# Nanobody design against a Thermoprotei DNA polymerase sliding clamp

The nanobody covers a patch of a DNA polymerase sliding clamp from Thermoprotei where a helical face meets neighboring strands and loops. The surface mixes exposed hydrophobic side chains with both basic and acidic ones. All structures and binding outcomes described here are computational predictions, not experimental measurements.

Target sequence, possibly a single domain of the protein: MTVKCEAYLVEEALQSIKNALLKYLQASCKRVLAMVRLTGQRRVRIDFYGLYNYYEGTESFPRFIDAYSYAVQCTSLDTVSQVLGGVVSEGGESGYQLVLSIERFEDVCREVSIQSEEQS

Starting nanobody: QVQLQESGGGLVQPGGSLTLSCAASGYFFGKVIMGWFRQAPGKENEGVAAIKANTSKTTYADSVKGRFTISRDNAKDTVYLRMNSLKPEDTAIYYCASAYPSGSDNEILAYWGQGTQVTVSS

Folding the sequences together gives this model.
């Protein structure tokens, strides 16, 4: 089945999954970094299950996976990965995961902290 | 929905011992890494201990090595932190954390509980 791709829906899908990631990071960054420093990990892996709790559904995309699937089908896995700031791949208990280097994770966490202060 | 519930905190004298427990529900516990981190008033979060699900490899912060022991019971979906020789500087809220492992050492803590208070006072 060919999905009907419309620019406004692609933008909505990408924004909604990006927002879930940002909310996850606002809640998680300091704690994840504390454990990363302990373990010496070089990369951070986020199972999509960790993002589902931070996803706010839209009429078009009630679930995170609905928005994700639409965005991938209508753009590409590489485009969605770039929007999320890492590499999306198969894996984990949800079947999907986002992987970032620790350096990239730290950068995104810094950006989220700045955005939160400017919006408050 | 993943849920973590910490327990076992309390007030203890210096030199004393406590064992913290973290019960997990909502997913298969035997495939996740488990860890503990703590936050004292006015301090940043500090990773304390971690244990990998598949290898049982443990890692400890230098400040607790030799005094704390992390262990897990996959049949009960529970991780433990046995804390011996407690010091006032161990006073903090202790949080349990879990993460889904990958096929490499790129494991991430994705969930944590509400915390349990440990107070070590002279």
């Amino acid at each position: 089945m060919t999905v009907k791709c419309e620019a406004y829906l692609v933008e909505e899908a990408l924004q909604s999954i990006k927002n879930a990631l940002l909310k996850y990071l606002q809640a998680s960054c300091k704690r994840v970094l504390a454990m990363v420093r302990l373990t010496g990990q070089r990369r951070v892996r986020i199972d999509f299950y960790g993002l589902y709790n931070y996803y706010e559904g839209t009429e078009s995309f009630p679930r995170f996976i609905d928005a994700y699937s639409y965005a991938v089908q209508c753009t590409s896995l590489d485009t969605v990965s770039q929007v999320l700031g890492g590499v999306v791949s198969e894996g984990g208990e949800s079947g999907y995961q986002l992987v970032l280097s620790i350096e990239r994770f730290e950068d995104v966490c810094r950006e989220v902290s700045i955005q939160s202060e400017e919006q408050s | 929905q993943v849920q973590l519930q910490e327990s076992g905190g309390g007030l203890v004298q210096p030199g004393g011992s406590l064992t913290l427990s973290c019960a997990a529900s909502g997913y298969f516990f035997g495939k996740v890494i488990m860890g503990w981190f703590r936050q004292a008033p006015g301090k940043e979060n500090e990773g304390v201990a971690a244990i990998k699900a598949n290898t049982s490899k443990t890692t400890y912060a230098d400040s607790v090595k030799g005094r704390f022991t992390i262990s897990r019971d996959n049949a009960k979906d529970t991780v433990y932190l046995r804390m011996n020789s407690l010091k006032p500087e161990d006073t903090a809220i202790y949080y349990c954390a879990s993460a889904y492992p990958s096929g490499s050492d790129n494991e991430i803590l994705a969930y944590w509980g509400q915390g349990t208070q440990v107070t070590v006072s002279s």

Numbering runs sequentially along each chain and follows no antibody scheme. Target residues are always labeled as such, and all others belong to the nanobody.

In the starting model, the framework lies against the helical face. Phe37, Asn45, Tyr95 and Trp112 gather around target Arg31, with Phe37 also reaching target Met35 and Trp112 reaching target Ser28. Thr59 in CDR2 rests on target Leu38. In CDR3, Tyr100, Ser102 and Ile108 meet target Glu93, Arg45 and Val44 respectively, and Glu107 makes a backbone hydrogen bond to target Gln41. Each candidate is built from and compared with the baseline, meaning the best design up to that point.

1. G35S ranks worse than the starting design. Gly35 in CDR1 just grazes target Met35, and with serine in its place the nanobody cannot be positioned reliably. There may be little room for a side chain here, or a hydroxyl may be a poor neighbor for methionine. Glycine stays.

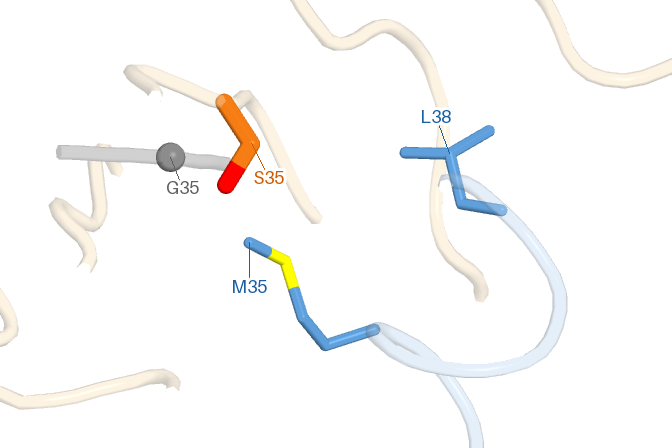
G35S beside target Met35 and Leu38, with the old residue in gray, the new side chain in orange and target residues in blue. Dashes in these pictures mark polar contacts in a single prediction; the discussion ignores those that don't recur across predictions.

2. Y100V + N106D + I108L + L109H leaves computed binding about the same. Within CDR3, Val100 gives up the tyrosine's contact with target Glu93, and Leu108 only brushes target Arg45 where isoleucine sat against target Val44. Position 106 remains peripheral. His109 settles against target Asp47, whereas leucine had no consistent partner. The gain may offset the losses, and none of the replacements is kept.

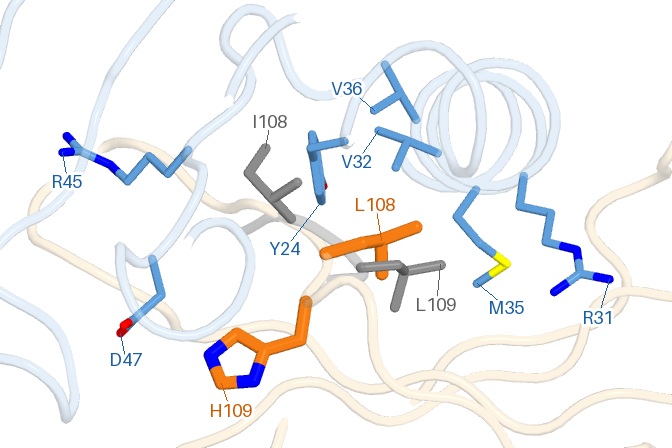
I108L and L109H, with target residues including Met35, Arg45 and Asp47.

3. A50Y + S104W + I108Q + Y111L is predicted to weaken binding. In the baseline, Ala50 in CDR2 lies close to target Met35, Leu38 and Thr39. In CDR3, Ser104 has no regular partner, Ile108 touches target Val44, and Tyr111 skims target Tyr49 and Gly50. The candidate yields no dependable arrangement and is dropped. Crowding at 50 and loss of hydrophobic contact at 108 are both possible causes.

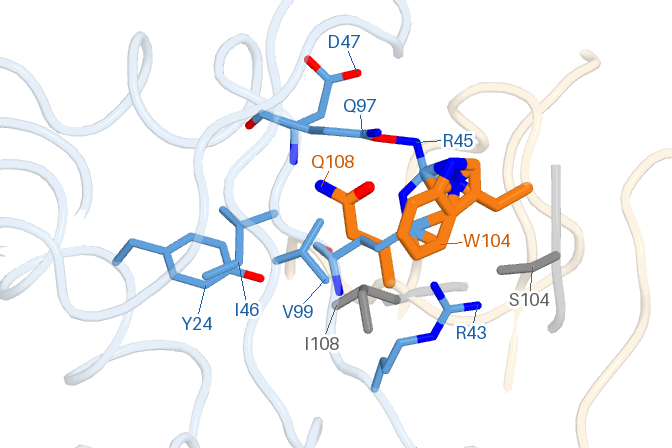
I108Q and S104W, with target residues including Arg43, Arg45 and Asp47.

4. With A50D + Y100H + I108G + Y111R, computed binding goes down. The replacements put a charge near target Met35 and Leu38, shrink the ring that met target Glu93, and remove the side chain that met target Val44. Burying aspartate beside hydrophobic groups is generally costly, but the new complex is too uncertain to show whether that happens. The baseline is unchanged.

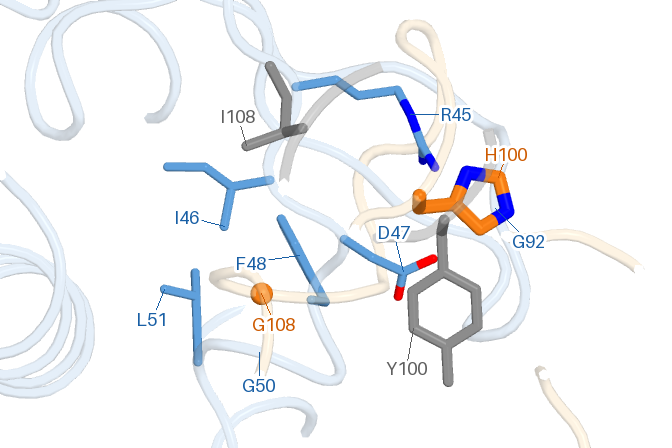
I108G and Y100H, with the candidate laid onto the earlier design's pose, near target Arg45, Ile46, Asp47 and Gly92.

5. E107Q ranks about level with the baseline and is not adopted. Glu107 in CDR3 makes a backbone hydrogen bond to target Gln41, while Gln107 lies along target Arg45 and hydrogen-bonds to it. One polar contact appears to stand in for another, which suggests that the negative charge is dispensable in this setting.

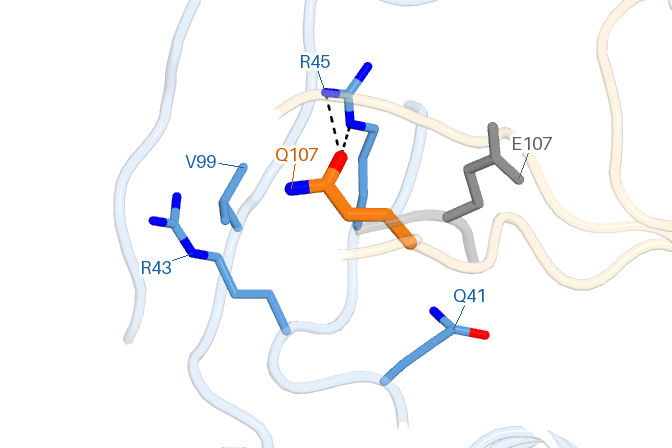
E107Q among target Gln41, Arg43, Arg45 and Val99.

6. Y100F makes little difference to predicted binding. Tyrosine at this CDR3 position rests against target Glu93, and phenylalanine rests against target Asp47. Since the two differ only by a hydroxyl, that group seems to offer little net benefit at this stage. Tyr100 remains.

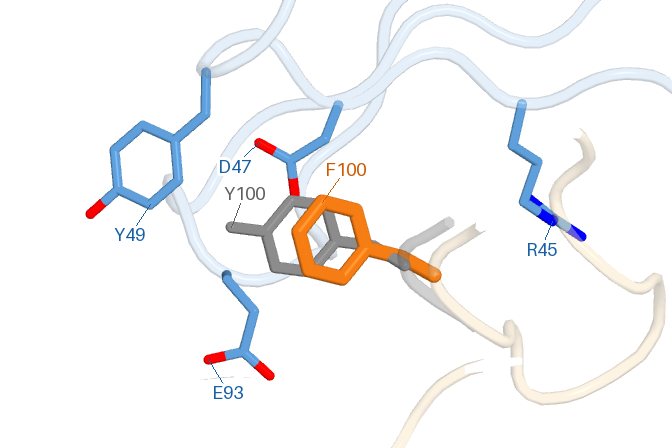
Y100F with target Arg45, Asp47, Tyr49 and Glu93.

7. K31N is neither favored nor disfavored by the calculation. This CDR1 position makes no lasting contact with the target as either lysine or asparagine, so removing its charge plausibly leaves the interface alone. The replacement is not carried forward.

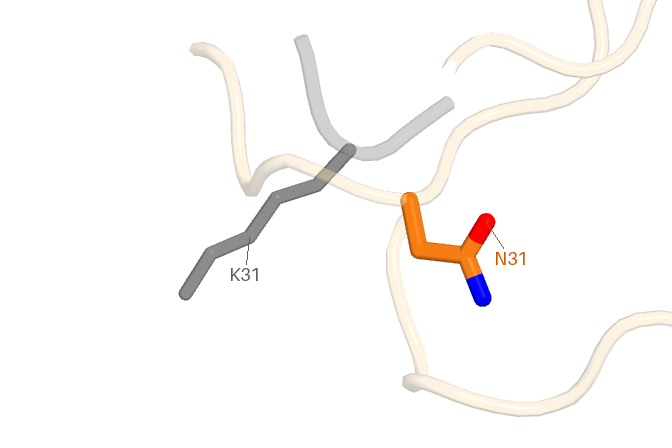
K31N, with the old nanobody laid onto the new pose and no target residue near enough to draw.

8. A50R + Y100W + D105G + Y111H is predicted to bind more weakly and is set aside. Larger side chains replace Ala50, near the target helix, and Tyr100, against target Glu93. Asp105 and Tyr111 had only glancing contacts, and no trustworthy placement emerges for the candidate. Tyrosine, aspartate and arginine at 50 all appear in disfavored candidates, hinting at limited space, but each comes with other changes that always include the loss of Tyr111.

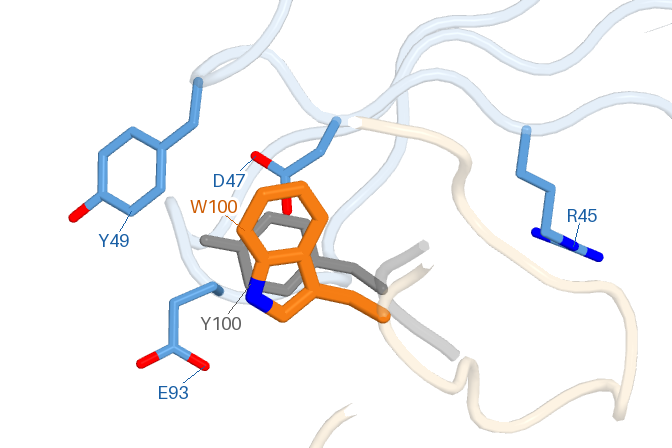
Y100W with target Arg45, Asp47, Tyr49 and Glu93.

9. The calculation disfavors P101W + I108K, so the baseline stands. In CDR3, Pro101 lightly touches target Arg45 and Ile108 sits against target Val44, but the new residues cannot be located with confidence. Exchanging proline for bulky tryptophan may reshape the loop, and lysine may be repelled by nearby target arginines. The two effects cannot be separated.

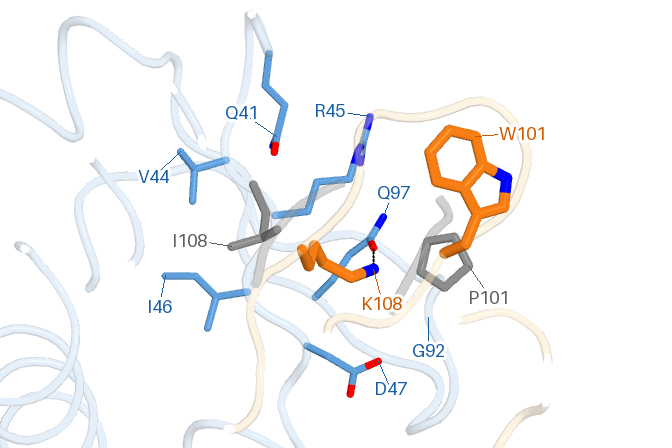
I108K and P101W, with target residues including Gln41, Val44, Arg45 and Asp47.

10. A110Y is predicted to strengthen binding. Alanine at this CDR3 position hardly reaches target Tyr24, whereas tyrosine lies against target Asp47 and Gly50. Elsewhere in the loop, Asn106 gains contact with target Arg45 and Ile108 leaves target Val44. The benefit belongs to this one replacement, and may come from the ring covering more surface, from the loop resettling, or both. Tyr110 enters the baseline.

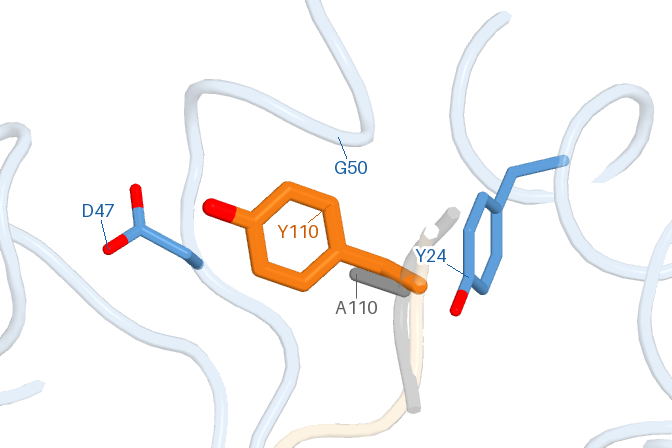
A110Y with target Tyr24, Asp47 and Gly50.

11. After P101G, computed binding is essentially unchanged. Neither residue at 101 engages the target consistently in this background, although Tyr100 loses contact with target Glu93 and Asn106 with target Arg43. The tolerance for flexible glycine suggests that proline's rigidity is not essential to CDR3, making its loss alone a less likely explanation for candidate 9. Pro101 is retained.

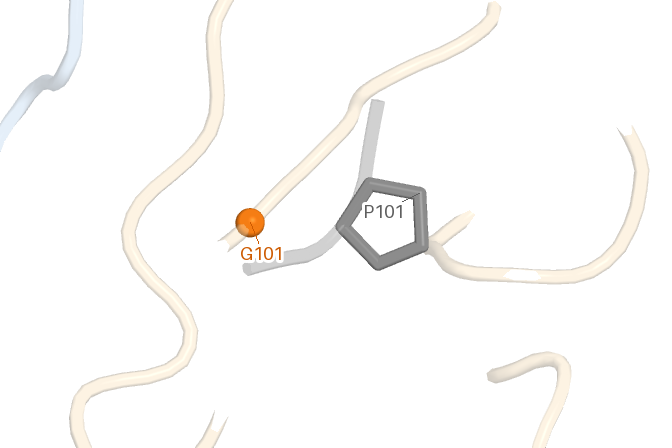
P101G, with no target residue close enough to be shown.

12. T59A + S102R ranks worse and is discarded. Ala59 in CDR2 still meets target Leu38, as threonine did. In CDR3, a marginal contact between Ser102 and target Arg45 gives way to marginal contacts between Arg102 and target Gly92 and Glu93, with no salt bridge. These small shifts do not clearly explain the result, though an unpaired positive charge near target Arg45 could be a cost.

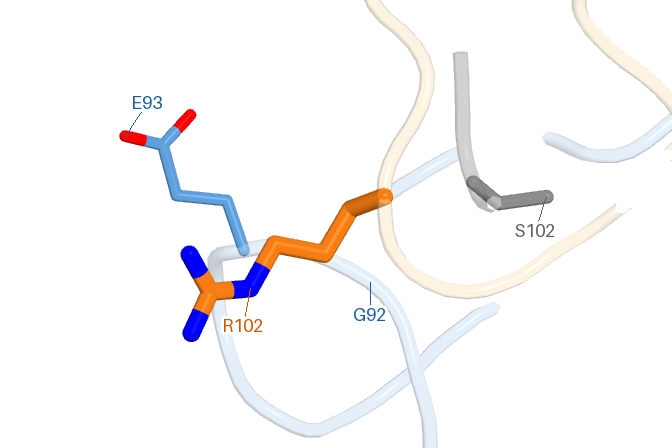
S102R near target Gly92 and Glu93, with the old nanobody laid onto the new pose.

13. Computed binding goes down with Y27L + G35P + T59M + S102G. In CDR1, position 27 stays at the fringe of target Glu93, and Pro35 presses on target Met35. Met59 meets target Thr39 in place of target Leu38, while Gly102 has no stable partner. Asn106 also loses target Arg43 and Arg45, and Trp112 loses target Ser28. Added bulk against the helix may push other parts of the nanobody away. Nothing is kept.

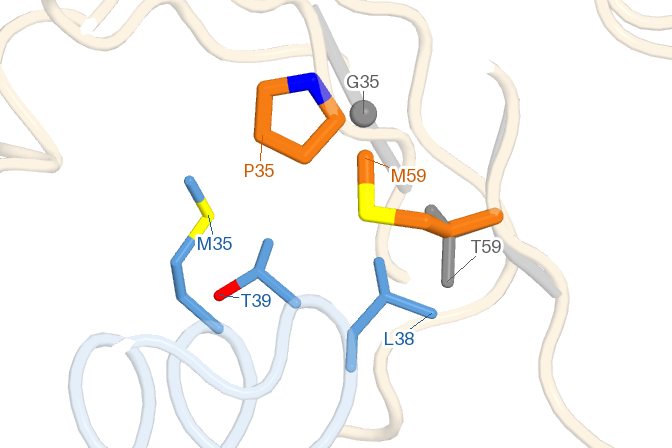
T59M and G35P with target Met35, Leu38 and Thr39.

14. L109Y + Y110F ranks about the same as the baseline, which stays in place. Leu109 by now touches target Val32 and Met35, and tyrosine keeps only the latter. Phe110 lacks the tyrosine's contacts with target Asp47 and Gly50 and merely grazes target Tyr24. Glu107 gains a salt bridge to target Arg45 as Asn106 loses contact with that residue, and the new charge pair may make up for the reduced packing.

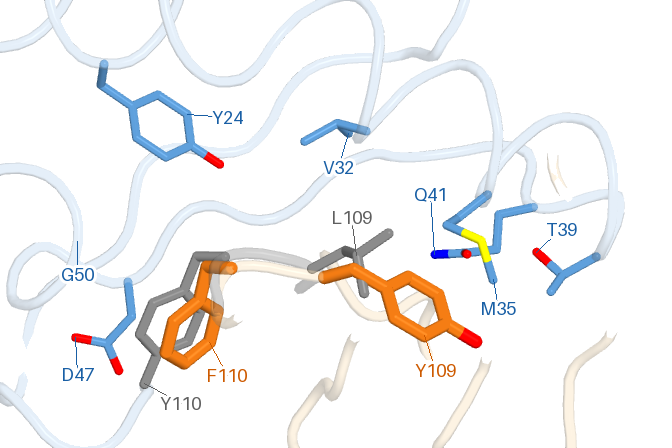
Y110F and L109Y, with target residues including Tyr24, Val32, Met35 and Asp47.

15. I33L + S102Y + I108L + L109H is predicted to bind more tightly and becomes the baseline. Leu33 in CDR1 comes just within reach of target Met35 and Thr39. Tyr102 spreads over target Arg45, Gly91 and Gly92, where serine made scant contact. Position 108 trades packing against target Arg45 and Ile46 for contact with target Gln41 and a backbone-to-backbone hydrogen bond with target Arg45. Position 109 leaves the helix, and the histidine lies along target Arg45, Ile46 and Asp47, hydrogen-bonding to the backbone of the first and last. Tyr95 gains a hydrogen bond to target Arg31, Ala97 meets target Met35, and Glu107 meets target Arg43 while losing its bond to target Gln41. Asn106 releases target Arg43 and Arg45. A ring that can both pack and hydrogen-bond plausibly suits this exposed strand. However, I108L + L109H also appears in candidate 2 without a gain, so any benefit from that pair probably depends on its neighbors.

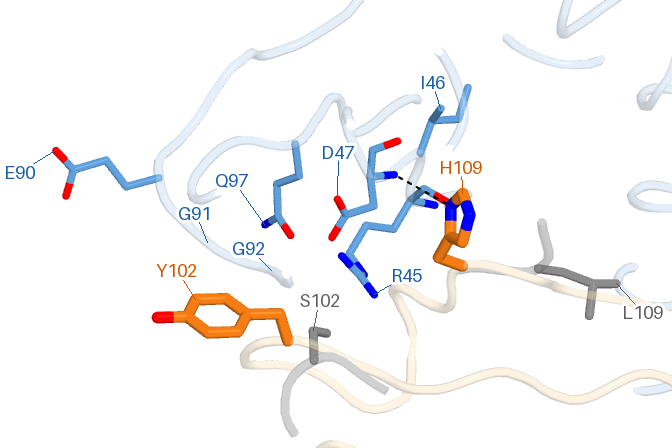
L109H and S102Y, with target residues including Arg45, Ile46, Asp47, Gly91 and Gly92.

16. M34R + E107L is favored by the calculation, and both replacements are carried forward. Position 34 in CDR1 has no persistent target contact before or after. Leu107 keeps the glutamate's packing against target Arg43, Arg45 and Val99, but loses a salt bridge to target Arg43 and a backbone hydrogen bond to target Arg45. Asn106 picks up a backbone hydrogen bond to target Gln41. Valine and the hydrocarbon stems of the arginines may form a patch that suits leucine, although an indirect effect of Arg34 cannot be excluded.

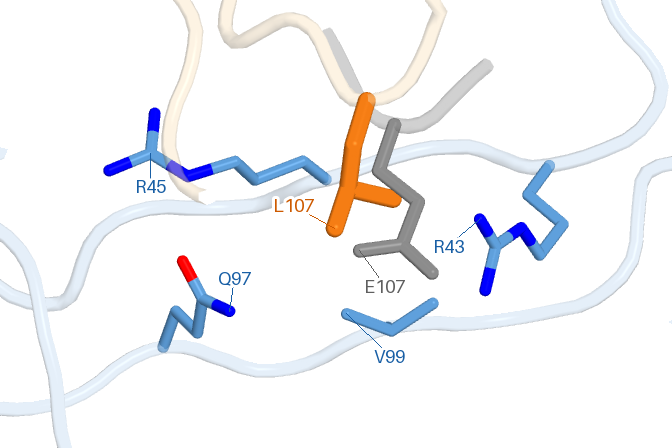
E107L with target Arg43, Arg45, Gln97 and Val99.

17. F29H + L108W + H109E + Y110V ranks far worse and is not kept. Glu109 loses the histidine's hydrogen bonds to the target backbone and brings a negative charge close to target Asp47. Val110 touches target Val32, whereas Tyr110 in this baseline rests on target Met35 and hydrogen-bonds to target Gln41. In CDR1, His29 drops the phenylalanine's contact with target Glu93. Trp108 lies against target Arg45 and Gly92, Tyr102 leaves target Gly91 and Gly92, Tyr100 loses its backbone hydrogen bond to target Arg45, and Leu107 gains contacts on the helix. Charge repulsion and added bulk may together rearrange CDR3, but no single cause is isolated.

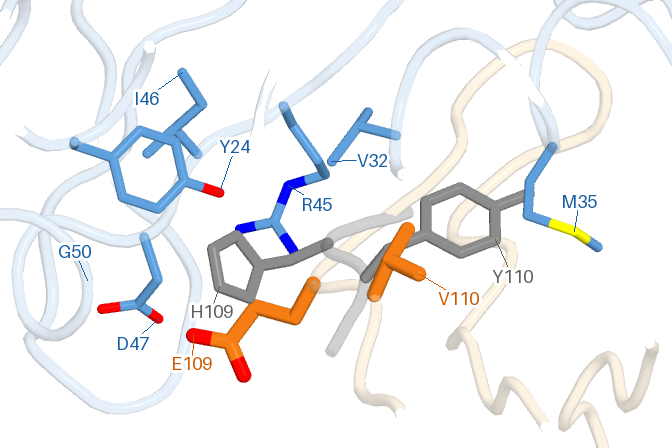
H109E and Y110V, with target residues including Val32, Met35, Arg45 and Asp47.

18. G35A + Y100R + Y102D + N106G is predicted to weaken binding greatly, and the baseline holds. Arg100 forms a salt bridge with target Glu93, and Asp102 forms one with target Arg45. In exchange, position 100 loses its backbone hydrogen bond to target Arg45, position 102 no longer covers target Gly91, Gly92 and Gln97, and position 106 loses its bond to target Gln41. Ala35 presses on target Met35 while Ala97 loses that contact. Tyr95 also loses its hydrogen bond to target Arg31, and Leu107 leaves target Arg43. The new charge pairs apparently do not repay the lost packing and hydrogen bonds.

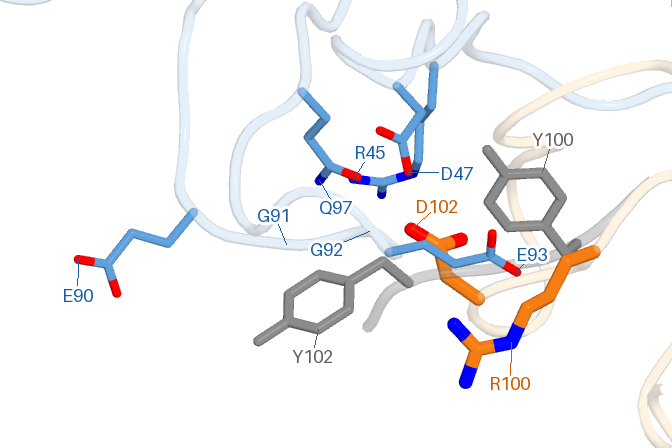
Y102D and Y100R, with target residues including Arg45, Gly91, Gly92, Glu93 and Gln97.

The best design overall is candidate 16, which differs from the start by I33L + M34R + S102Y + E107L + I108L + L109H + A110Y. It ranks far better than the starting nanobody, and its interface is predicted with moderate confidence.

Final nanobody: QVQLQESGGGLVQPGGSLTLSCAASGYFFGKVLRGWFRQAPGKENEGVAAIKANTSKTTYADSVKGRFTISRDNAKDTVYLRMNSLKPEDTAIYYCASAYPYGSDNLLHYYWGQGTQVTVSS

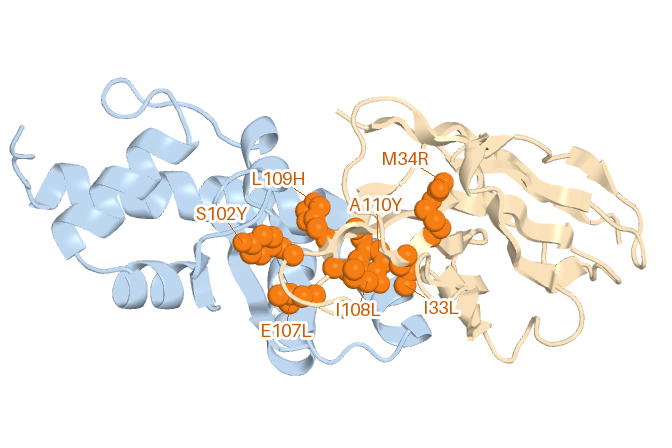
The whole final complex, with the target in pale blue, the nanobody in pale orange and side chains that differ from the start as orange spheres.

On the helical face, the predictions favor a design that keeps its original, largely aromatic contacts. Phe37, Asn45, Tyr95 and Trp112 surround target Arg31, Phe37 and Ala97 meet target Met35, and Thr59 rests on target Leu38. Of these only Thr59 is ever varied, so their roles are read mainly from the model.

Along the strands and loops, the predictions favor broad packing and backbone hydrogen bonds centered on target Arg45. The preferred set has tyrosine at 102 over target Gly91 and Gly92, leucine at 107 against target Arg43, Arg45 and Val99, and histidine at 109 bonded to the strand backbone. Tyr100 and Asn106 add backbone hydrogen bonds, and Phe29 covers target Glu93. Tyrosine at 110, which ends up against target Met35 and Gln41, is the only replacement favored on its own. The others are supported as combinations.

The predictions argue against adding a side chain at Gly35, where serine alone, and proline or alanine in combination, all rank worse. With less certainty about the individual causes, they also disfavor enlarging Ala50 while replacing Tyr111, changing Thr59, putting a charged residue at 102, or placing an acid at 109 beside target Asp47. Although this surface carries many charges, the calculation favors close packing and backbone hydrogen bonds over salt bridges gained at their expense.